The target was a response regulator transcription factor from Burkholderiales.

Target sequence: MPPAYRIAVVESDDLMRQLIVQWLAEAGHTVTVAQPGTLAGLQVDLVIANVSSPRSAAPLVRRLKALQHVPLIVLSARLGRGQGTSAPLIGQLGAAAVLPKPFTHGELMQAVETAMG

Starting minibinder sequence: SELEKIRKEFLERVEKAKMSEEERKQLEEILEKAIKEAKNKFEAGLNLLMELSDFADKVGPNKDVDKLMDWLDKYLDKVEEEERKRKEKEKNN

Computed backbone of the complex, before any changes:
């Protein structure tokens, strides 16, 4: 039986957030939508968070990891598009994965399994 | 009152920034969203950092937005240091 995880989703775009929540819930996961400041109060196994700006990526990722000592998947339209400066920095900060937008259902599920594996 | 301090400092910087009236209004909305569900200054600041990050990406390069992000990063470092010192005091007492 595939494991079910408790997953926090931090994404401000309504349509993207609804899609992510829908796909994860259909896979049997328990999904909580959160702002980053409320993460510390949640009991979750995984955090999936959108990081839009390369400028704030390091300060935001560092603090998100400090709030929750669980794997972090970073979603980004800009940080994973083969740019030579942004995506490697996210990986060096210890995110379990960077998932470039747009992504498929399968890519999201694979990122979750890899982060938890 | 700690939430009032971050509100005041953020708005003062927005007022001095070179940006459109619509951009100022968006930053005010971002501030209110960040504070609304926050229980303390750390939560408010972190919520605000994420919202400001999304704003910065949408508007593109803007020196005053960069200054806001720098200020907020330093603000959060300060808040984290205050919490660390508070925990050390409690441990030693």
């Amino acid at each position: 039986m595939p494991p079910a995880y408790r997953i926090a989703v931090v994404e401000s775009d309504d349509l993207m957030r609804q899609l992510i929540v829908q796909w994860l819930a259909e896979a049997g996961h328990t999904v909580t939508v959160a702002q980053p400041g409320t993460l510390a109060g949640l009991q979750v196994d995984l955090v999936i968070a959108n990081v839009s700006s390369p400028r704030s990526a390091a300060p935001l990722v560092r603090r998100l990891k400090a709030l929750q000592h669980v794997p972090l998947i970073v979603l980004s339209a800009r940080l994973g598009r083969g740019q030579g400066t942004s995506a490697p920095l996210i990986g060096q900060l210890g995110a379990a994965a960077v998932l470039p937008k747009p992504f498929t259902h399968g890519e999201l599920m694979q990122a979750v399994e890899t982060a938890m594996g | 009152s700690e939430l009032e301090k971050i509100r005041k400092e953020f708005l003062e910087r927005v007022e001095k920034a070179k940006m459109s009236e619509e951009e100022r209004k968006q930053l005010e909305e971002i501030l209110e969203k960040a504070i609304k569900e926050a229980k303390n200054k750390f939560e408010a600041g972190l919520n605000l950092l994420m919202e400001l990050s999304d704003f910065a990406d949408k508007v593109g390069p803007n020196k005053d937005v960069d200054k806001l992000m720098d200020w907020l990063d330093k603000y959060l470092d300060k808040v984290e240091e205050e919490e660390r010192k508070r925990k050390e005091k409690e441990k030693n007492n």

All structures and binding outcomes described here were predicted by computer, and none was measured in an experiment.

The first mutant combined M50S and S53A, both in the binder's third helix, and was a poorer predicted binder than the starting design. Met50 had rested against the target's Val10, Pro36 and Leu60, while the binder's Ser53 had hydrogen bonded to the target's Ser56. Serine offers little to a hydrophobic patch and alanine has no hydroxyl, so either substitution could have hurt. The mutant could not be placed reliably on the target, and the starting design remained the current lead.

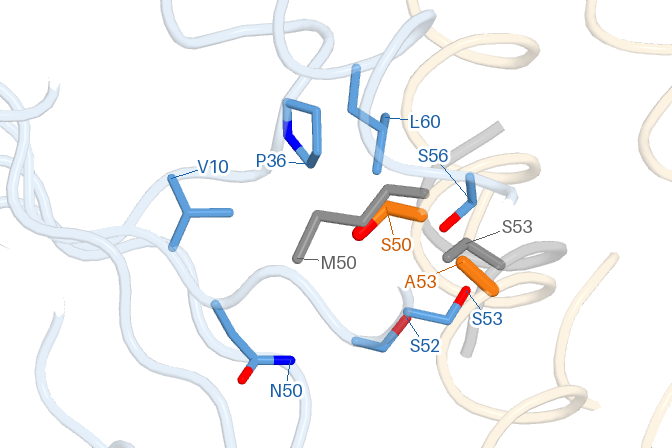
M50S and S53A are shown with old side chains in gray, new ones in orange and target residues in blue, including Val10, Pro36, Ser56 and Leu60. In every panel, a dashed line is a polar contact in that particular model; the text goes by what most predictions agree on, which may be fewer bonds.

M69F, in the fourth helix, made a predicted binder about as good as the current lead. Methionine had touched the target's Arg55, and phenylalanine touched both Arg55 and Ser56. The binder's Leu49 and Met50 also picked up contacts with the target's Pro59 and Glu11, respectively, but its Asp66 lost a salt bridge to Arg55. These gains and losses may have cancelled, and the substitution was not kept.

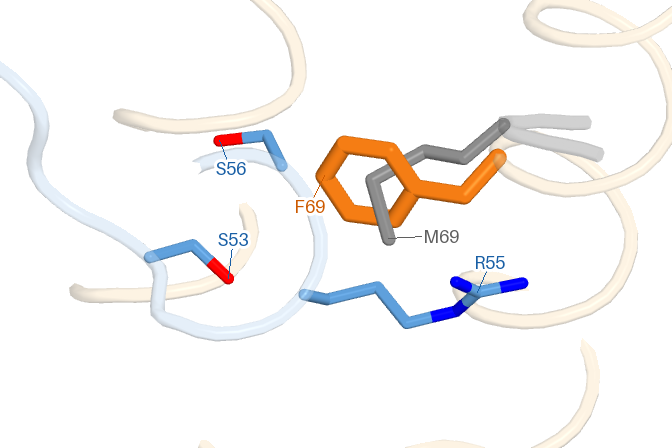
M69F is shown beside the target's Ser53, Arg55 and Ser56.

With M50I, the design became a far poorer predicted binder. No dependable placement emerged, so the isoleucine's contacts were unknown. Both residues are hydrophobic, but methionine is long and flexible, whereas isoleucine branches next to the backbone. The target's Val10, Pro36 and Leu60 patch therefore seemed to require a certain reach and shape, beyond simple greasiness.

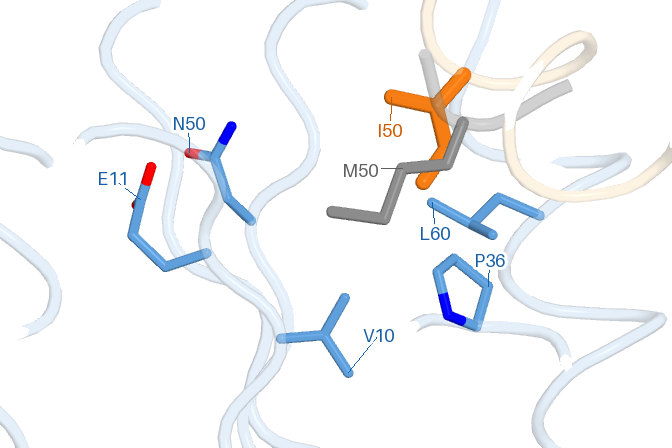
M50I is shown with the target's Val10, Pro36, Asn50 and Leu60.

Pairing D57E in the third helix with D73S in the fourth gave a comparable predicted binder. The longer Glu57 preserved the aspartate's contact with the target's Ser52 and its salt bridge to Arg78, and added a hydrogen bond to the target's Ser53. The binder's Ser73 retained a backbone hydrogen bond with the target's Arg63 but gave up the salt bridge to it, along with contact with Pro59. One substitution may have offset the other, or both may have mattered little. Neither was carried forward.

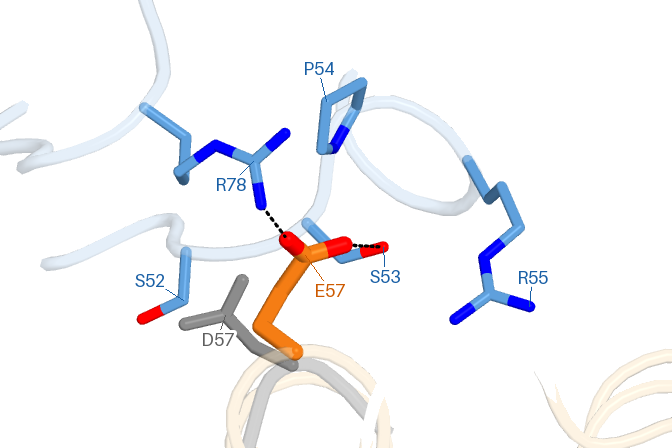
D57E is shown near the target's Ser52, Ser53 and Arg78.

S53D produced a better predicted binder and became the current lead. The binder's serine had made a hydrogen bond only to the target's Ser56. Aspartate kept that partner, added hydrogen bonds to the backbone of the target's Ser52 and Ser53, and fitted against Ser52, Ser56 and Leu60. A carboxylate is well suited to accepting hydrogen bonds from backbone NH groups exposed where a loop enters a helix, which probably explained the gain.

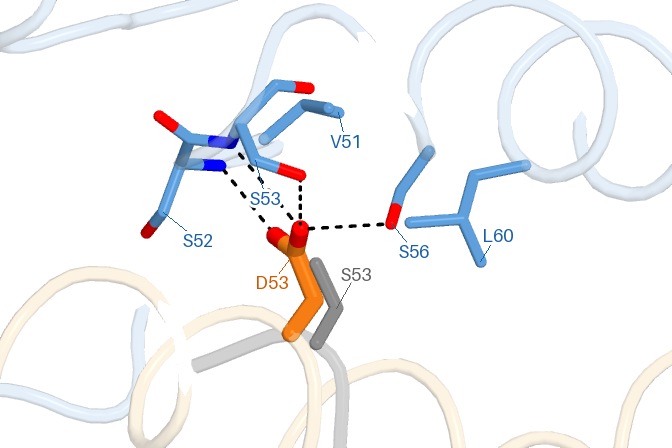
S53D is shown among the target's Val51, Ser52, Ser53, Ser56 and Leu60.

The L46I mutant, altered in the third helix, was neither a better nor a poorer predicted binder. Isoleucine met the same target residues as leucine had: Pro36, Gly37 and Arg63. Unlike position 50, this position apparently tolerated branching near the backbone. The current lead kept its leucine.

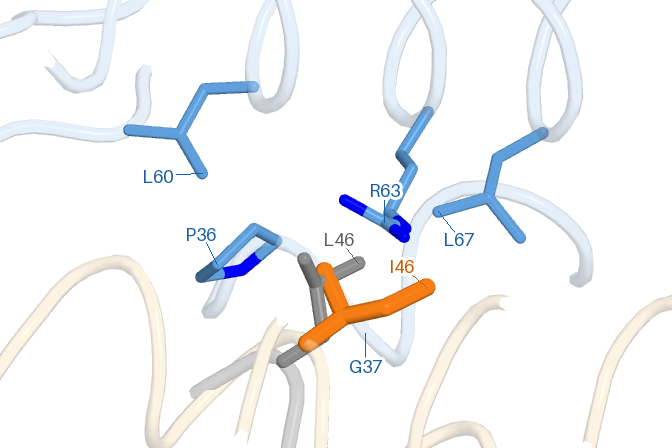
L46I is shown with the target's Pro36, Gly37, Leu60, Arg63 and Leu67.

M50H and D54E, a turn apart on the third helix, together yielded a better predicted binder. In the current lead, Met50 had touched the target's Pro36 and Leu60. Histidine covered these and Val10, and also hydrogen bonded to the backbone of the target's Asn50, its ring supplying both a flat surface and a polar edge. At position 54, glutamate traded the aspartate's hydrogen bonds to the target's Ser12 and Ser52 for one to Asn50, still touching Ser12 but sitting near the like charge of Glu11.

Nearby, the binder's Glu51 gained a hydrogen bond to the target's Ser12, and Asp53 gained contact with the target's Val51 while losing its bond to the Ser53 side chain. The credit could not be divided between the substitutions, and both joined S53D in the current lead.

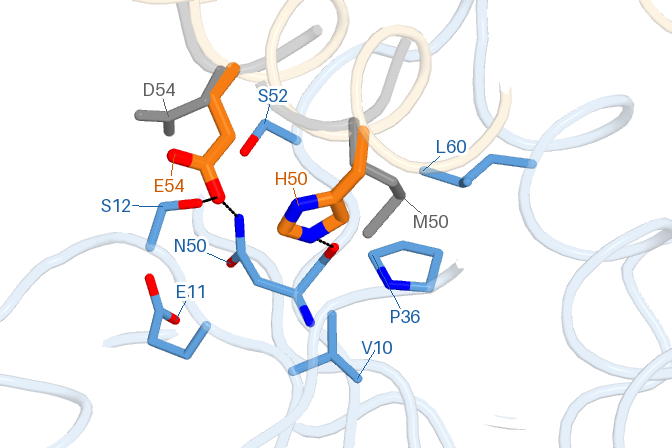
M50H and D54E are shown with the target's Val10, Glu11, Ser12, Pro36, Asn50 and Leu60.

M69F was tried again in this new background and gave an essentially unchanged predicted binder. Met69 had only grazed the target's Ser56, and phenylalanine made fuller contact with it, but the binder's Asn47 lost a hydrogen bond to the target's Gln35. An aromatic ring here had now brought no net benefit in either background, and methionine stayed.

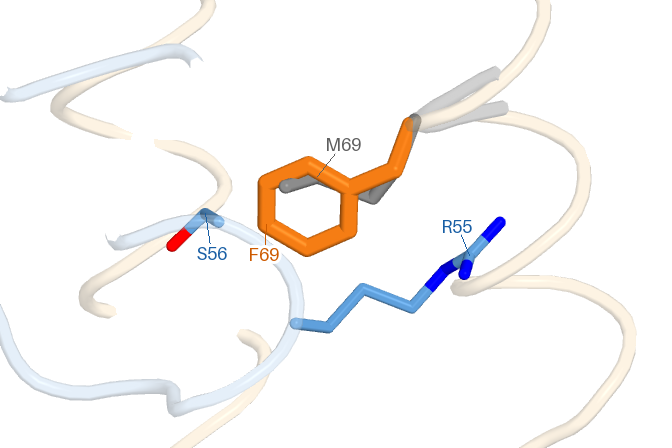
M69F is shown next to the target's Arg55 and Ser56.

The mutant carrying N47D and H50E, both in the third helix, was a far poorer predicted binder. Asn47 had hydrogen bonded to the target's Gln35 and the backbone of Gly37, whereas aspartate merely brushed Pro36 and Gly37. Of the histidine's partners, Glu50 kept only Pro36. The binder shifted on the target, and its Lys33, Glu51 and Asp53 lost their respective contacts with Gln35, Ser12 and Val51. Putting a carboxylate against a hydrophobic patch was probably costly, although the loss of the asparagine's amide could also have contributed.

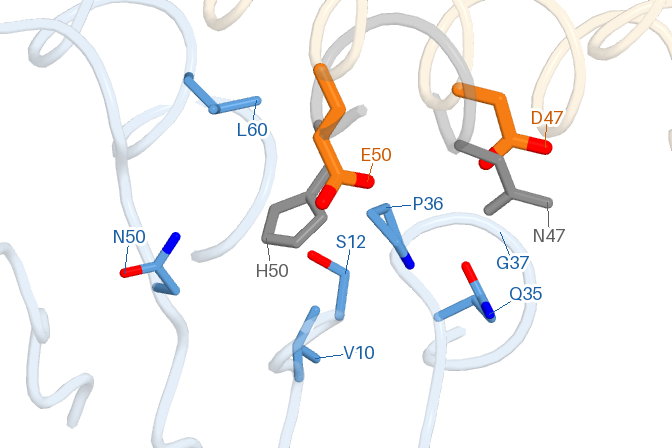
N47D and H50E are shown with the target's Val10, Gln35, Pro36, Gly37, Asn50 and Leu60.

N47Q with E54Q resulted in a poorer predicted binder. Gln47 lost the asparagine's hydrogen bonds and only skimmed the target's Gln35 and Pro36, while Gln54 bonded to the target's Ser12 in place of Asn50. The binder's Glu37 gained a hydrogen bond to Gln35, but Lys33 lost its backbone bond there, and Asp66 came away from the target's Arg55. The extra methylene at position 47 may have misplaced the amide, outweighing any relief from removing the charge near the target's Glu11, but this pair could not separate those effects.

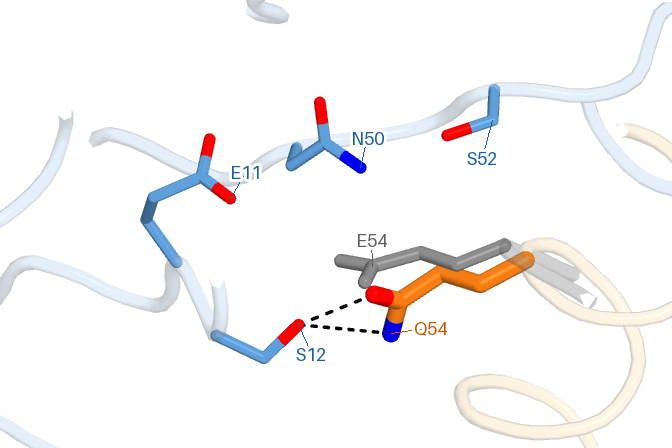
E54Q is shown beside the target's Glu11, Ser12, Asn50 and Ser52.

On its own, H50S made the design a poorer predicted binder. Serine still reached the target's Pro36 but not Val10, Leu60 or the Asn50 backbone. The binder's Lys33 and Glu51 also lost their hydrogen bonds to the target, although Asp57 gained a contact with the target's Ser53. Because only one residue changed, this mutant supported the idea that position 50 needed enough bulk to span the patch.

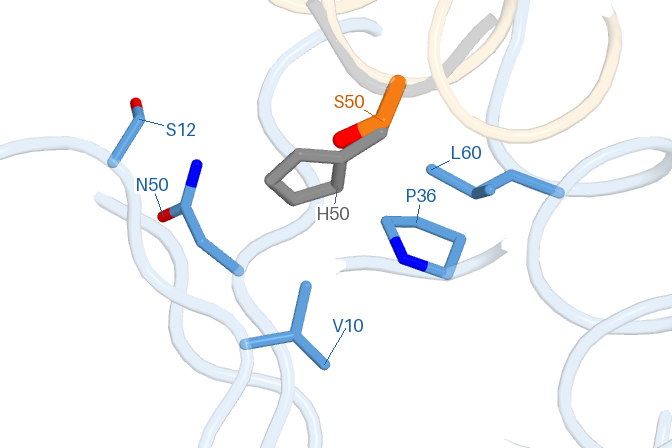
H50S is shown with the target's Val10, Ser12, Pro36, Asn50 and Leu60.

Next came E43I in the third helix and D66Q in the fourth, which formed a poorer predicted binder. Isoleucine lay against the target's Gly37 just as glutamate had, finding no additional partner. Gln66 stayed in contact with the target's Arg55 but replaced a salt bridge with a hydrogen bond, and the binder's His50 lost touch with the target's Leu60. Weaker charge pairing was a plausible cause, though neither substitution was tested alone.

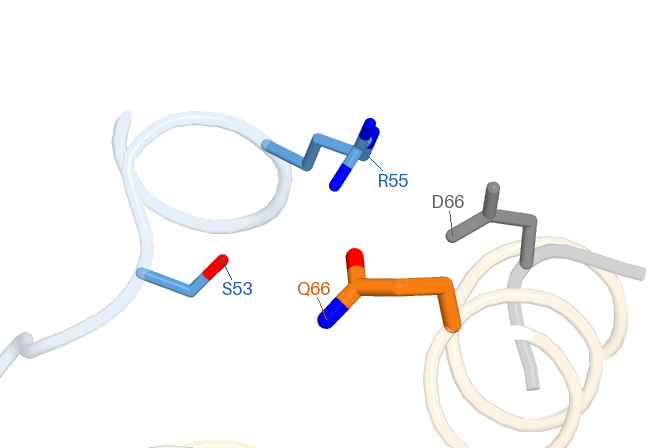
D66Q is shown near the target's Ser53 and Arg55.

Combining L46Y with D53S gave a poorer predicted binder, which docked in a different way. Instead of the leucine's partners, Pro36, Gly37 and Arg63, tyrosine met the target's Met16, Leu19, Trp23 and Pro102 and hydrogen bonded to the backbone of Phe103. The restored serine made no consistent contact, so the aspartate's hydrogen bond network was gone. Losing that anchor, adding a bulky ring, or both may have displaced the binder. Attractive new contacts around one residue did not amount to a better interface overall.

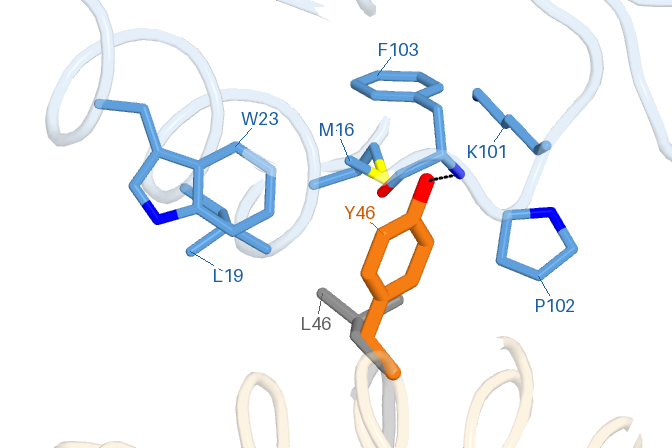
L46Y is shown with the old binder overlaid on the new placement, near the target's Met16, Leu19, Trp23, Pro102 and Phe103.

A34W in the second helix, together with E51D in the third, led to a poorer predicted binder. Tryptophan leaned on the target's Gln35, which alanine had scarcely reached, but the binder's Lys33 and Asn47 both lost their hold on that residue. The shorter Asp51 lost the glutamate's hydrogen bond to the target's Ser12 and found no stable replacement. The large ring may have crowded out useful polar contacts, and the shortened acid may have added to the cost.

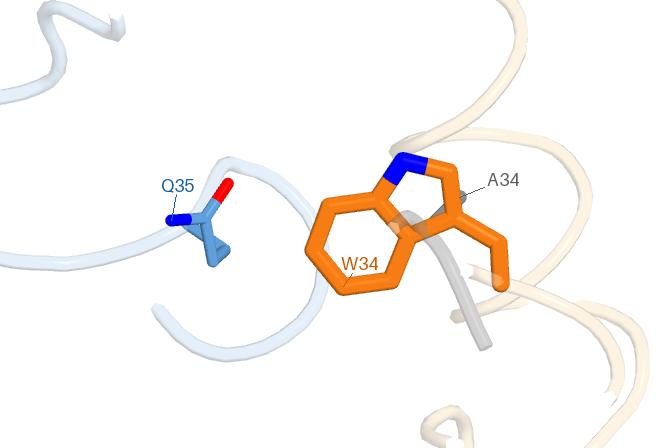
A34W is shown beside the target's Gln35.

E80D, in the fourth helix, turned the current lead into a far poorer predicted binder. Glu80 had both lain against the target's Arg63 and formed a salt bridge with it. Aspartate, shorter by a methylene, kept the salt bridge but lost the packing. Side-chain length seemed to matter here, though so small a change in contacts did not fully explain so large a drop.

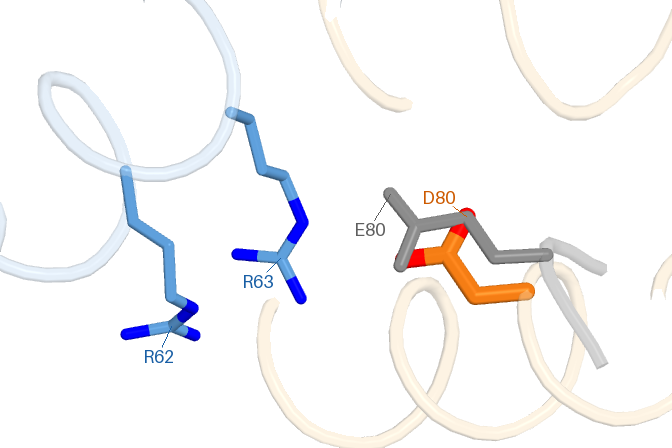
E80D is shown with the target's Arg62 and Arg63.

The E54Y mutant was a better predicted binder and became the current lead. Glu54 had touched the target's Ser12 and hydrogen bonded to Asn50, but had sat close to the negatively charged Glu11. Tyrosine lay against Ser12 and Asp13 and hydrogen bonded to Asp13. A neutral side chain able to donate a hydrogen bond probably suited this acidic loop. Glutamine had also removed the charge, in a poorer predicted binder that included N47Q, so the ring's reach to Asp13 may have mattered as well.

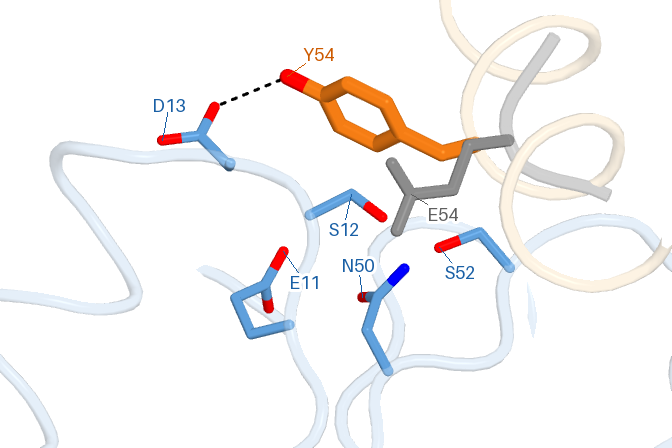
E54Y is shown among the target's Glu11, Ser12, Asp13, Asn50 and Ser52.

That mutant was the best design overall and a far better predicted binder than the starting design, from which it differed by M50H, S53D and D54Y.

Final sequence: SELEKIRKEFLERVEKAKMSEEERKQLEEILEKAIKEAKNKFEAGLNLLHELDYFADKVGPNKDVDKLMDWLDKYLDKVEEEERKRKEKEKNN

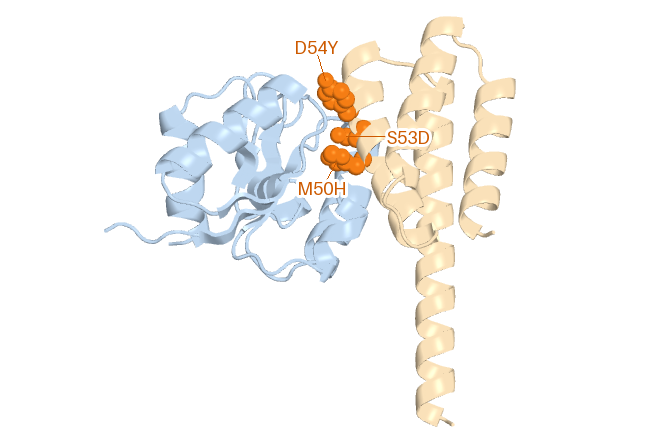
The whole final complex is shown with the target in pale blue, the binder in pale orange and the side chains of M50H, S53D and D54Y as orange spheres.

Against this target, the predictions favored an interface centered on the binder's third helix. Position 50 did best with a side chain that spanned the target's Val10, Pro36 and Leu60, as histidine did while also bonding to the Asn50 backbone. Position 53 favored aspartate to engage the target's Ser52 and Ser53 backbone and Ser56, and position 54 favored tyrosine reaching Asp13. Around them, the best designs kept an aliphatic residue at 46, Asn47 for the target's Gln35 and Gly37, and Glu51 for its Ser12. On the fourth helix, they kept acids at 66, 70, 73, 77 and 80 facing the target's Arg55, Arg62 and Arg63, with the full length of glutamate at 80.

The clearest things the predictions disfavored were isoleucine or serine at binder position 50 and aspartate at 80. With less certainty, because the substitutions came in pairs, they also argued against an acid at 50, replacing Glu43 or Asn47, shortening Glu51, neutralizing Asp66, and placing large aromatic rings at 34 or 46.